Researcher: How does a binder cover exposed hydrophobic strands while accommodating the acidic residues around them? That is the problem at this site on a DUF2513 domain-containing protein from Hyphomicrobiales.

Target: MDMKLELDLLRELLLYVEEKADRPVSALEDITIEGWTREQIAYHVIIAAEDGLIKAIIDDVPDTEDPDIVNVAYIVNRLTGRGHEMLGVIRAPKHWRWIKAQSSKVGVATVGALFKLGQDYVKMELGLG

Starting minibinder: NEEAEEKYLKIMLALQKGKIYAENLIKAGKFVEEAKKLLKMLKEITAFVEENFDDVLEVLRKQ

Modeller: The binder lays its first helix across the strands, while its second meets a target loop. All structures and binding effects here are computed, not measured. Each variant is compared with the best design so far, and only improvements carry forward.

Researcher: Binder L13 rests on target I57, A73, Y74 and I75, and binder E50's backbone hydrogen-bonds to target R23. Does L13F with E50G compromise binding?

Modeller: Yes, predicted binding falls sharply. Glycine keeps the bond, and phenylalanine adds target I58 and D59. The ring may crowd the strands, or glycine may loosen the second helix.

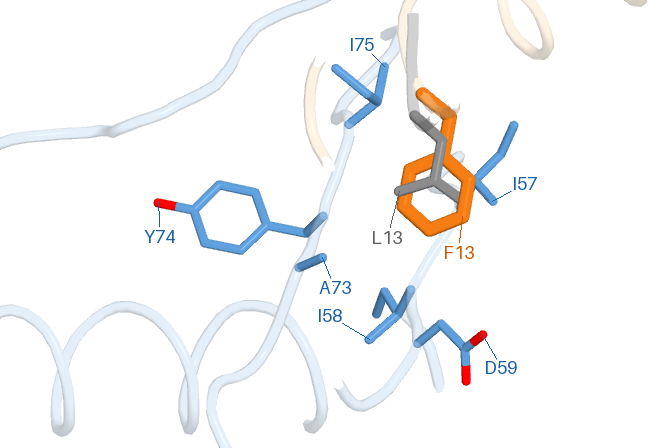
L13F near target I57, D59 and I75, with the old side chain gray, the new orange and target residues blue. These views use one predicted model apiece and draw its polar contacts as dashes; the text counts only contacts that most of the models share.

Researcher: Binder K19 forms a salt bridge with target E29. Is K19I bad news?

Modeller: No, the prediction is neutral. Isoleucine has no lasting target contact, so the bridge seems dispensable.

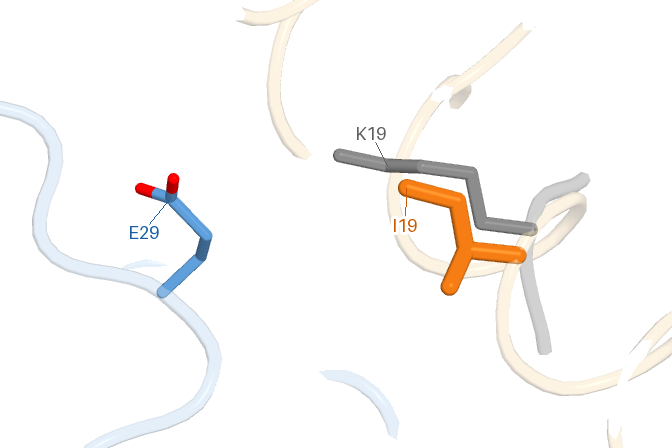
K19I beside target E29.

Researcher: Binder Y8 touches target V25, while binder N24 grazes target P62 to T64 and N71. Is Y8W with N24H worth it?

Modeller: Probably not; binding is predicted to fall. Tryptophan adds target A27, and histidine settles against T64 and N71. Either larger side chain might shift the helix unfavorably.

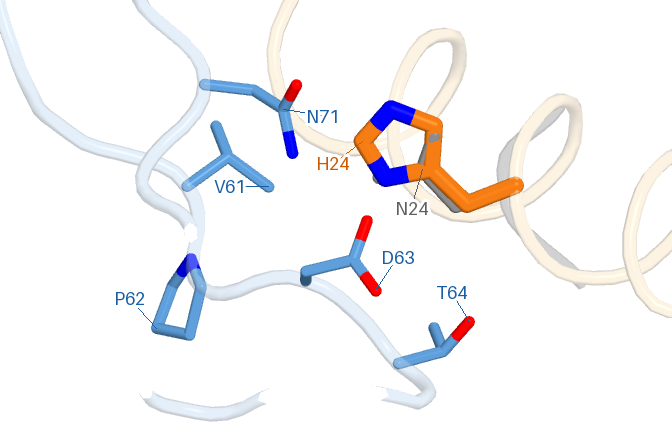
N24H near target T64 and N71.

Researcher: Binder Q16 lies against target E29 and A73. True or false: Q16R boosts affinity.

Modeller: True, predicted affinity rises, and Q16R carries forward. Arginine still touches target E29 and forms a salt bridge with D30, probably suiting this acidic edge.

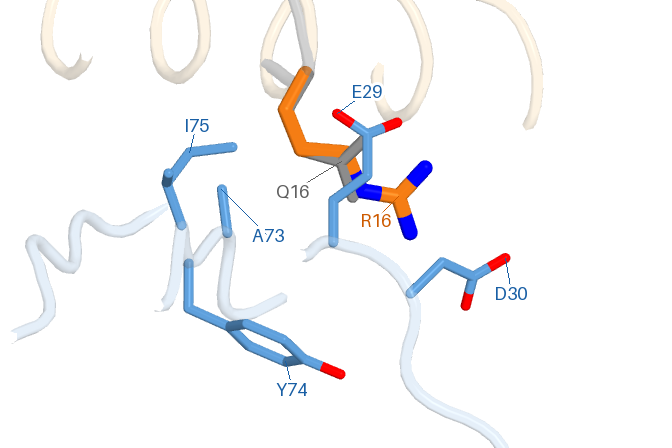
Q16R near target E29, D30 and A73.

Researcher: Binder M12 covers target A27 and I75, and binder I20 covers target V61 and A73. Does M12I with I20G weaken binding?

Modeller: Yes, severely, in the prediction. I12 keeps both partners, but glycine only brushes V61. Lost hydrophobic cover and a floppier helix are plausible causes, though neither edit is isolated.

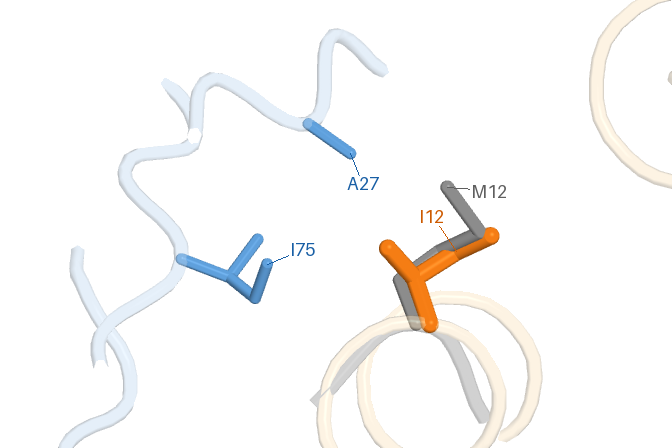
M12I beside target A27 and I75.

Researcher: Is M12R bad news, given methionine's contacts with target A27 and I75?

Modeller: No, modelled binding holds. Arginine keeps both, hydrogen-bonds to A27's backbone and pairs with target E29. Its long stem probably substitutes for methionine, with the polar bonds adding little overall.

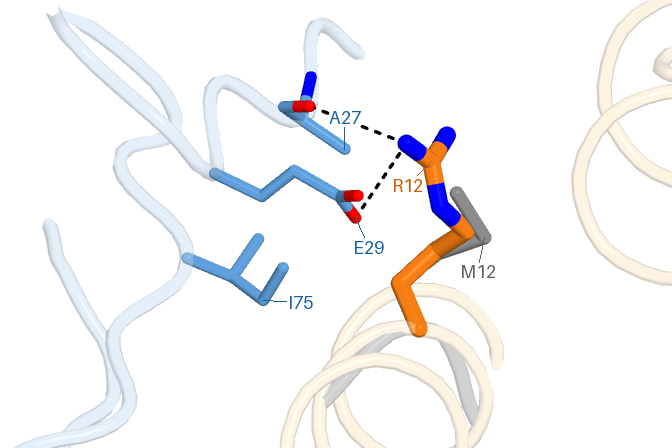
M12R near target A27, E29 and I75.

Researcher: Binder L25 leans on target T64. Is L25H worthwhile?

Modeller: Not for binding; no change is expected. Histidine adds a hydrogen bond to T64, perhaps merely replacing one with water.

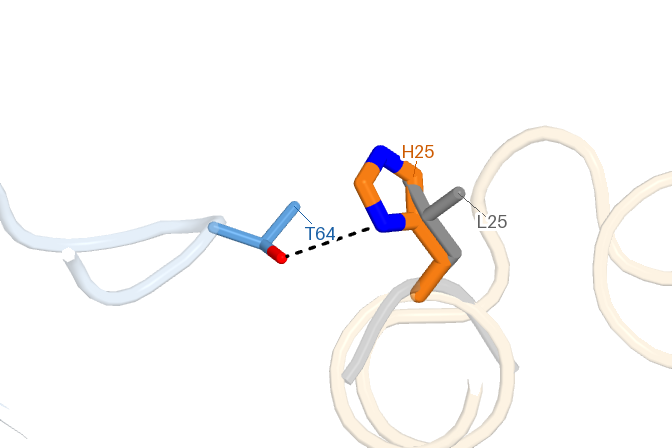
L25H beside target T64.

Researcher: Binder E6, early in the first helix, has no consistent target partner. True or false: E6A raises affinity.

Modeller: False; computed affinity stays level. Alanine finds no partner either, which may explain the indifference.

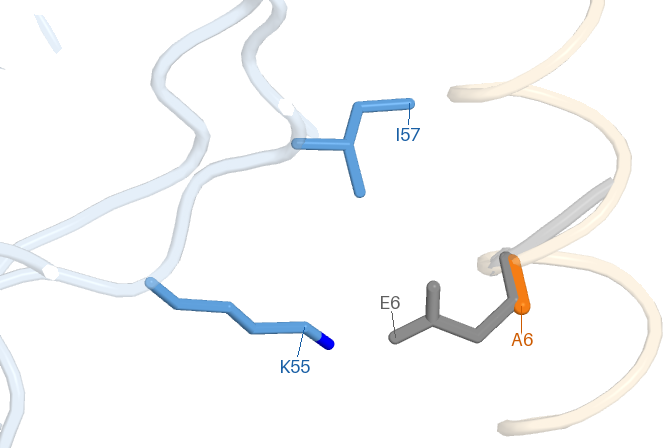
E6A with target K55 and I57.

Researcher: On the second helix, binder F53 sits against target loop residues P24 and V25. Does F53Q compromise binding?

Modeller: No, it is a predicted improvement, and it stays. Glutamine keeps both contacts and hydrogen-bonds to V25's backbone, while binder L57 also reaches V25. A better fit against the loop may be responsible.

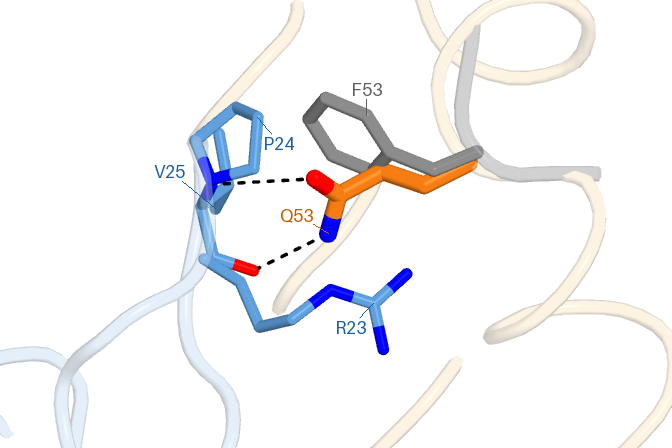
F53Q near target R23, P24 and V25.

Researcher: Binder R61, near that helix's end, makes no stable target contact. Is R61K bad for binding?

Modeller: No, it is predicted to be neutral. Lysine preserves the charge and likewise stays clear of the target.

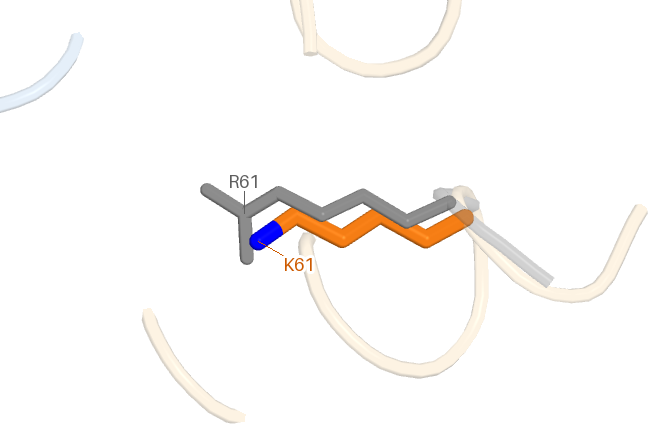
R61K, with no target residue close enough to draw.

Researcher: Binder L13 sits on the hydrophobic strands, and binder I20 on target V61 and A73. Is L13H with I20T worth making?

Modeller: Probably not; expected binding drops. Histidine hydrogen-bonds to target A73's backbone, while threonine retains only V61. Both add polarity over nonpolar surface, so either could be at fault.

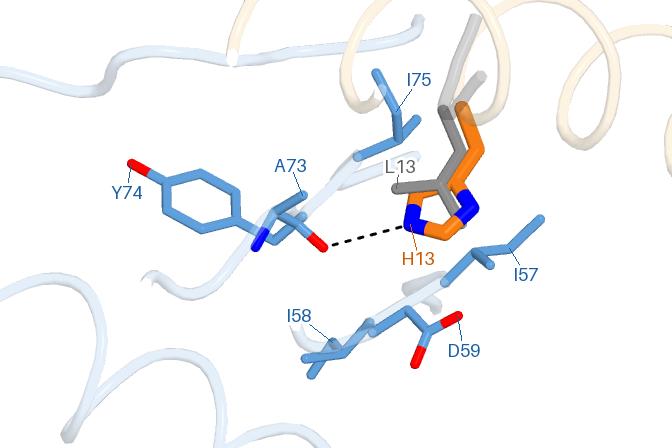
L13H near target I57, D59 and A73.

Researcher: Binder Y21 skims target V61 and T64, and binder L57 touches target V25. True or false: Y21R with L57F strengthens binding.

Modeller: False; predicted binding is about the same. Arginine rests on V61 and phenylalanine on V25, while binder Q53 loses its loop packing. Gains and losses may cancel.

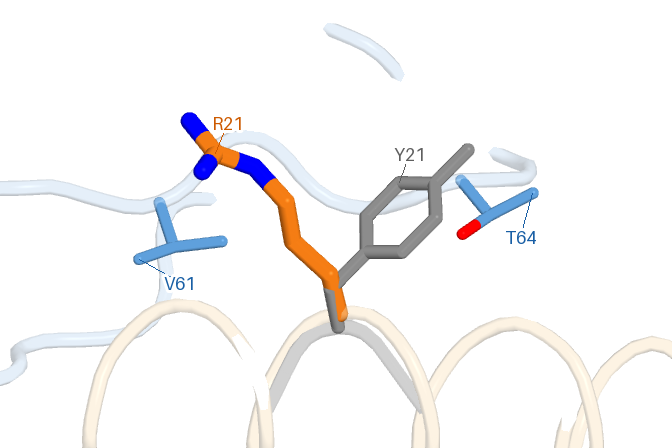
Y21R beside target V61 and T64.

Researcher: Does L13K alone compromise binding, replacing the leucine on target I57, A73, Y74 and I75?

Modeller: Yes, the predicted loss is large. Lysine forms a salt bridge with target D59 but leaves A73, Y74 and I75. A charge pair apparently cannot repay uncovering that patch.

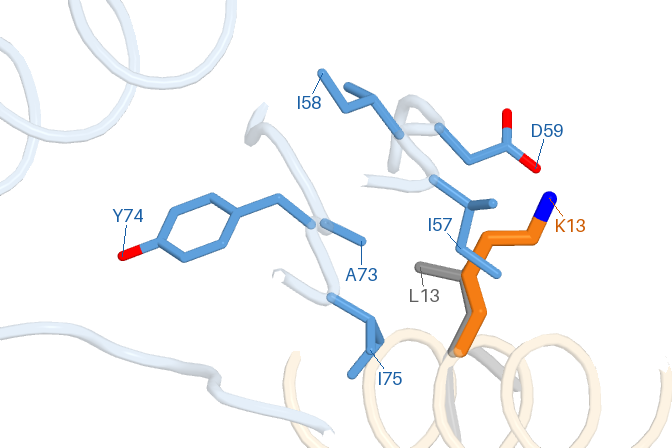
L13K near target I57, D59 and I75.

Researcher: Binder Q53 touches target P24 and V25 and bonds to V25's backbone. Is Q53R bad news?

Modeller: Yes, modelled binding suffers. Arginine keeps the bond but loses P24, and binder E50 loses its bond to target R23. Positive charge near R23 may be unwelcome.

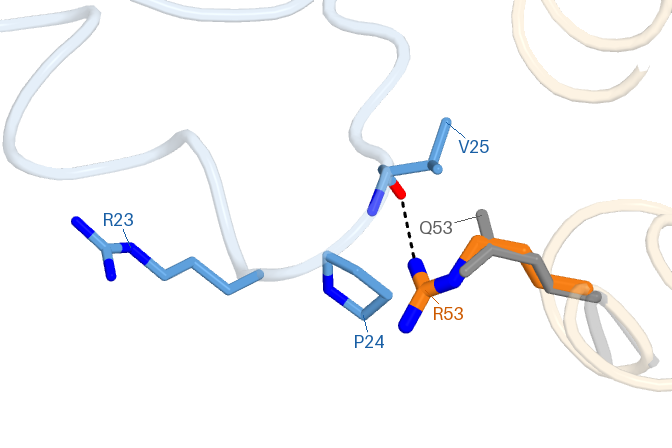
Q53R near target R23, P24 and V25.

Researcher: Is Q53W worth it, in place of that glutamine on P24 and V25?

Modeller: Not for binding, which is expected to hold level. Tryptophan lacks the hydrogen bond but spans target R23 to V25, so broader packing may compensate.

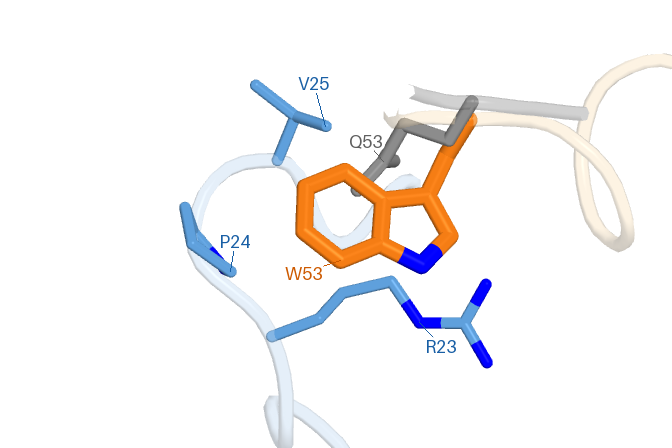
Q53W beside target R23, P24 and V25.

Researcher: True or false: Q53L, at the same loop contact, boosts affinity.

Modeller: False; predicted affinity is similar. Leucine also spans target R23 to V25, so the hydrogen bond looks optional. The contacts don't fully explain why phenylalanine fares worse.

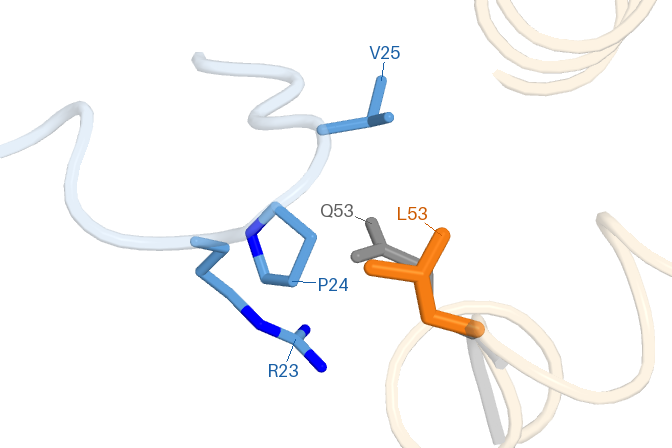
Q53L with target R23, P24 and V25.

Researcher: Binder R16 touches target E29 and pairs with D30, while binder N24 grazes target D63, T64 and N71. Does R16N with N24S compromise binding?

Modeller: No, predicted binding improves, and both carry forward. N16 gives up D30 and hydrogen-bonds to target Y74's backbone. S24 hydrogen-bonds to D63 and T64, and binder E23 gains a salt bridge with target R38. The small serine may let that loop approach, but this pair cannot apportion credit.

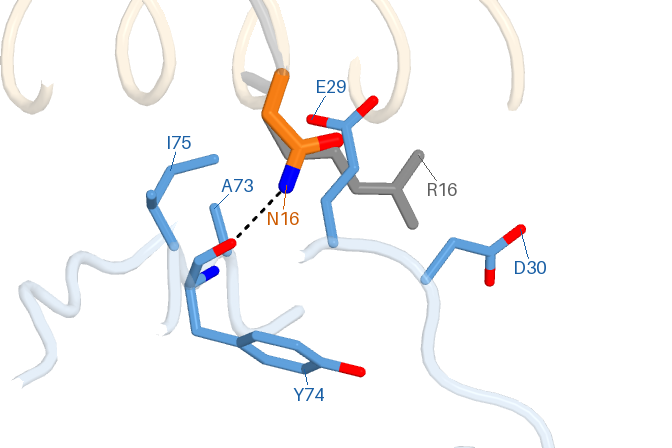
R16N near target E29, D30 and Y74.

Researcher: Binder K17 touches target V61 and pairs with D59, and binder E23 has that bridge to R38. Is K17F with E23Q bad news?

Modeller: No, computed binding is about the same. Both bridges go, but phenylalanine lies along target D59, V61 and P62. Packing may compensate, or the bridges may contribute little.

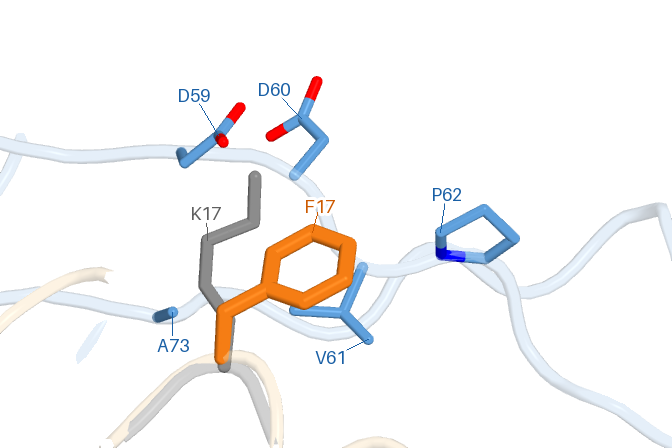
K17F near target D59, V61 and P62.

Researcher: Binder S24 bonds to target D63 and T64. Is reverting it, S24N, worthwhile?

Modeller: Probably not; binding is predicted to fall. Asparagine only skims the loop, and binder L25 loses its hold on T64. This suggests serine matters in its own right.

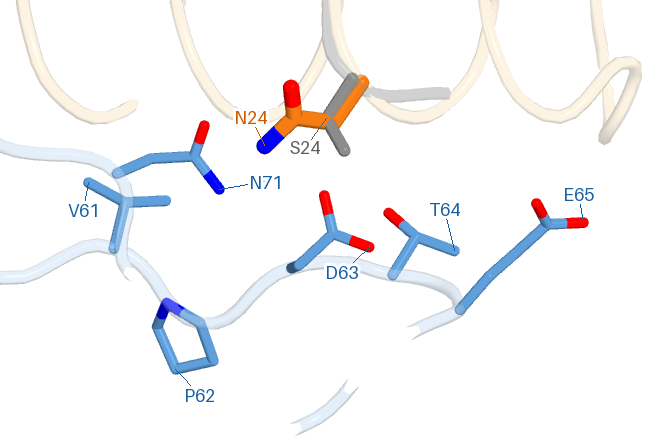
S24N beside target D63 and T64.

Researcher: Which design is best overall?

Modeller: The one carrying Q16N, N24S and F53Q relative to the start, which it far surpasses in predicted binding: NEEAEEKYLKIMLALNKGKIYAESLIKAGKFVEEAKKLLKMLKEITAFVEENQDDVLEVLRKQ

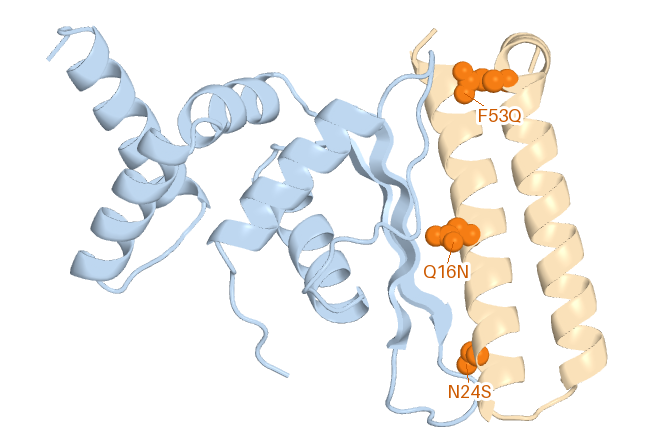
The final complex, with the target pale blue, the binder pale orange and side chains differing from the start as orange spheres.

Researcher: What does this target want from a binder?

Modeller: The predictions favor a hydrophobic face on the first helix, with binder L9, M12, L13 and I20 covering the strands. Leucine at 13 has the clearest support, while 12 also accepts arginine.

At the edges, they favor serine at binder position 24, bonding to target D63 and T64, and glutamine, leucine or tryptophan at 53, against target P24 and V25. Binder position 16 does well with arginine, or with asparagine alongside S24.

They disfavor lysine at 13, asparagine at 24, and arginine or phenylalanine at 53. Paired edits also caution, less firmly, against rings at 13 and glycine or threonine at 20. An extra salt bridge or hydrogen bond does not reliably improve predicted binding, least of all when it costs hydrophobic cover.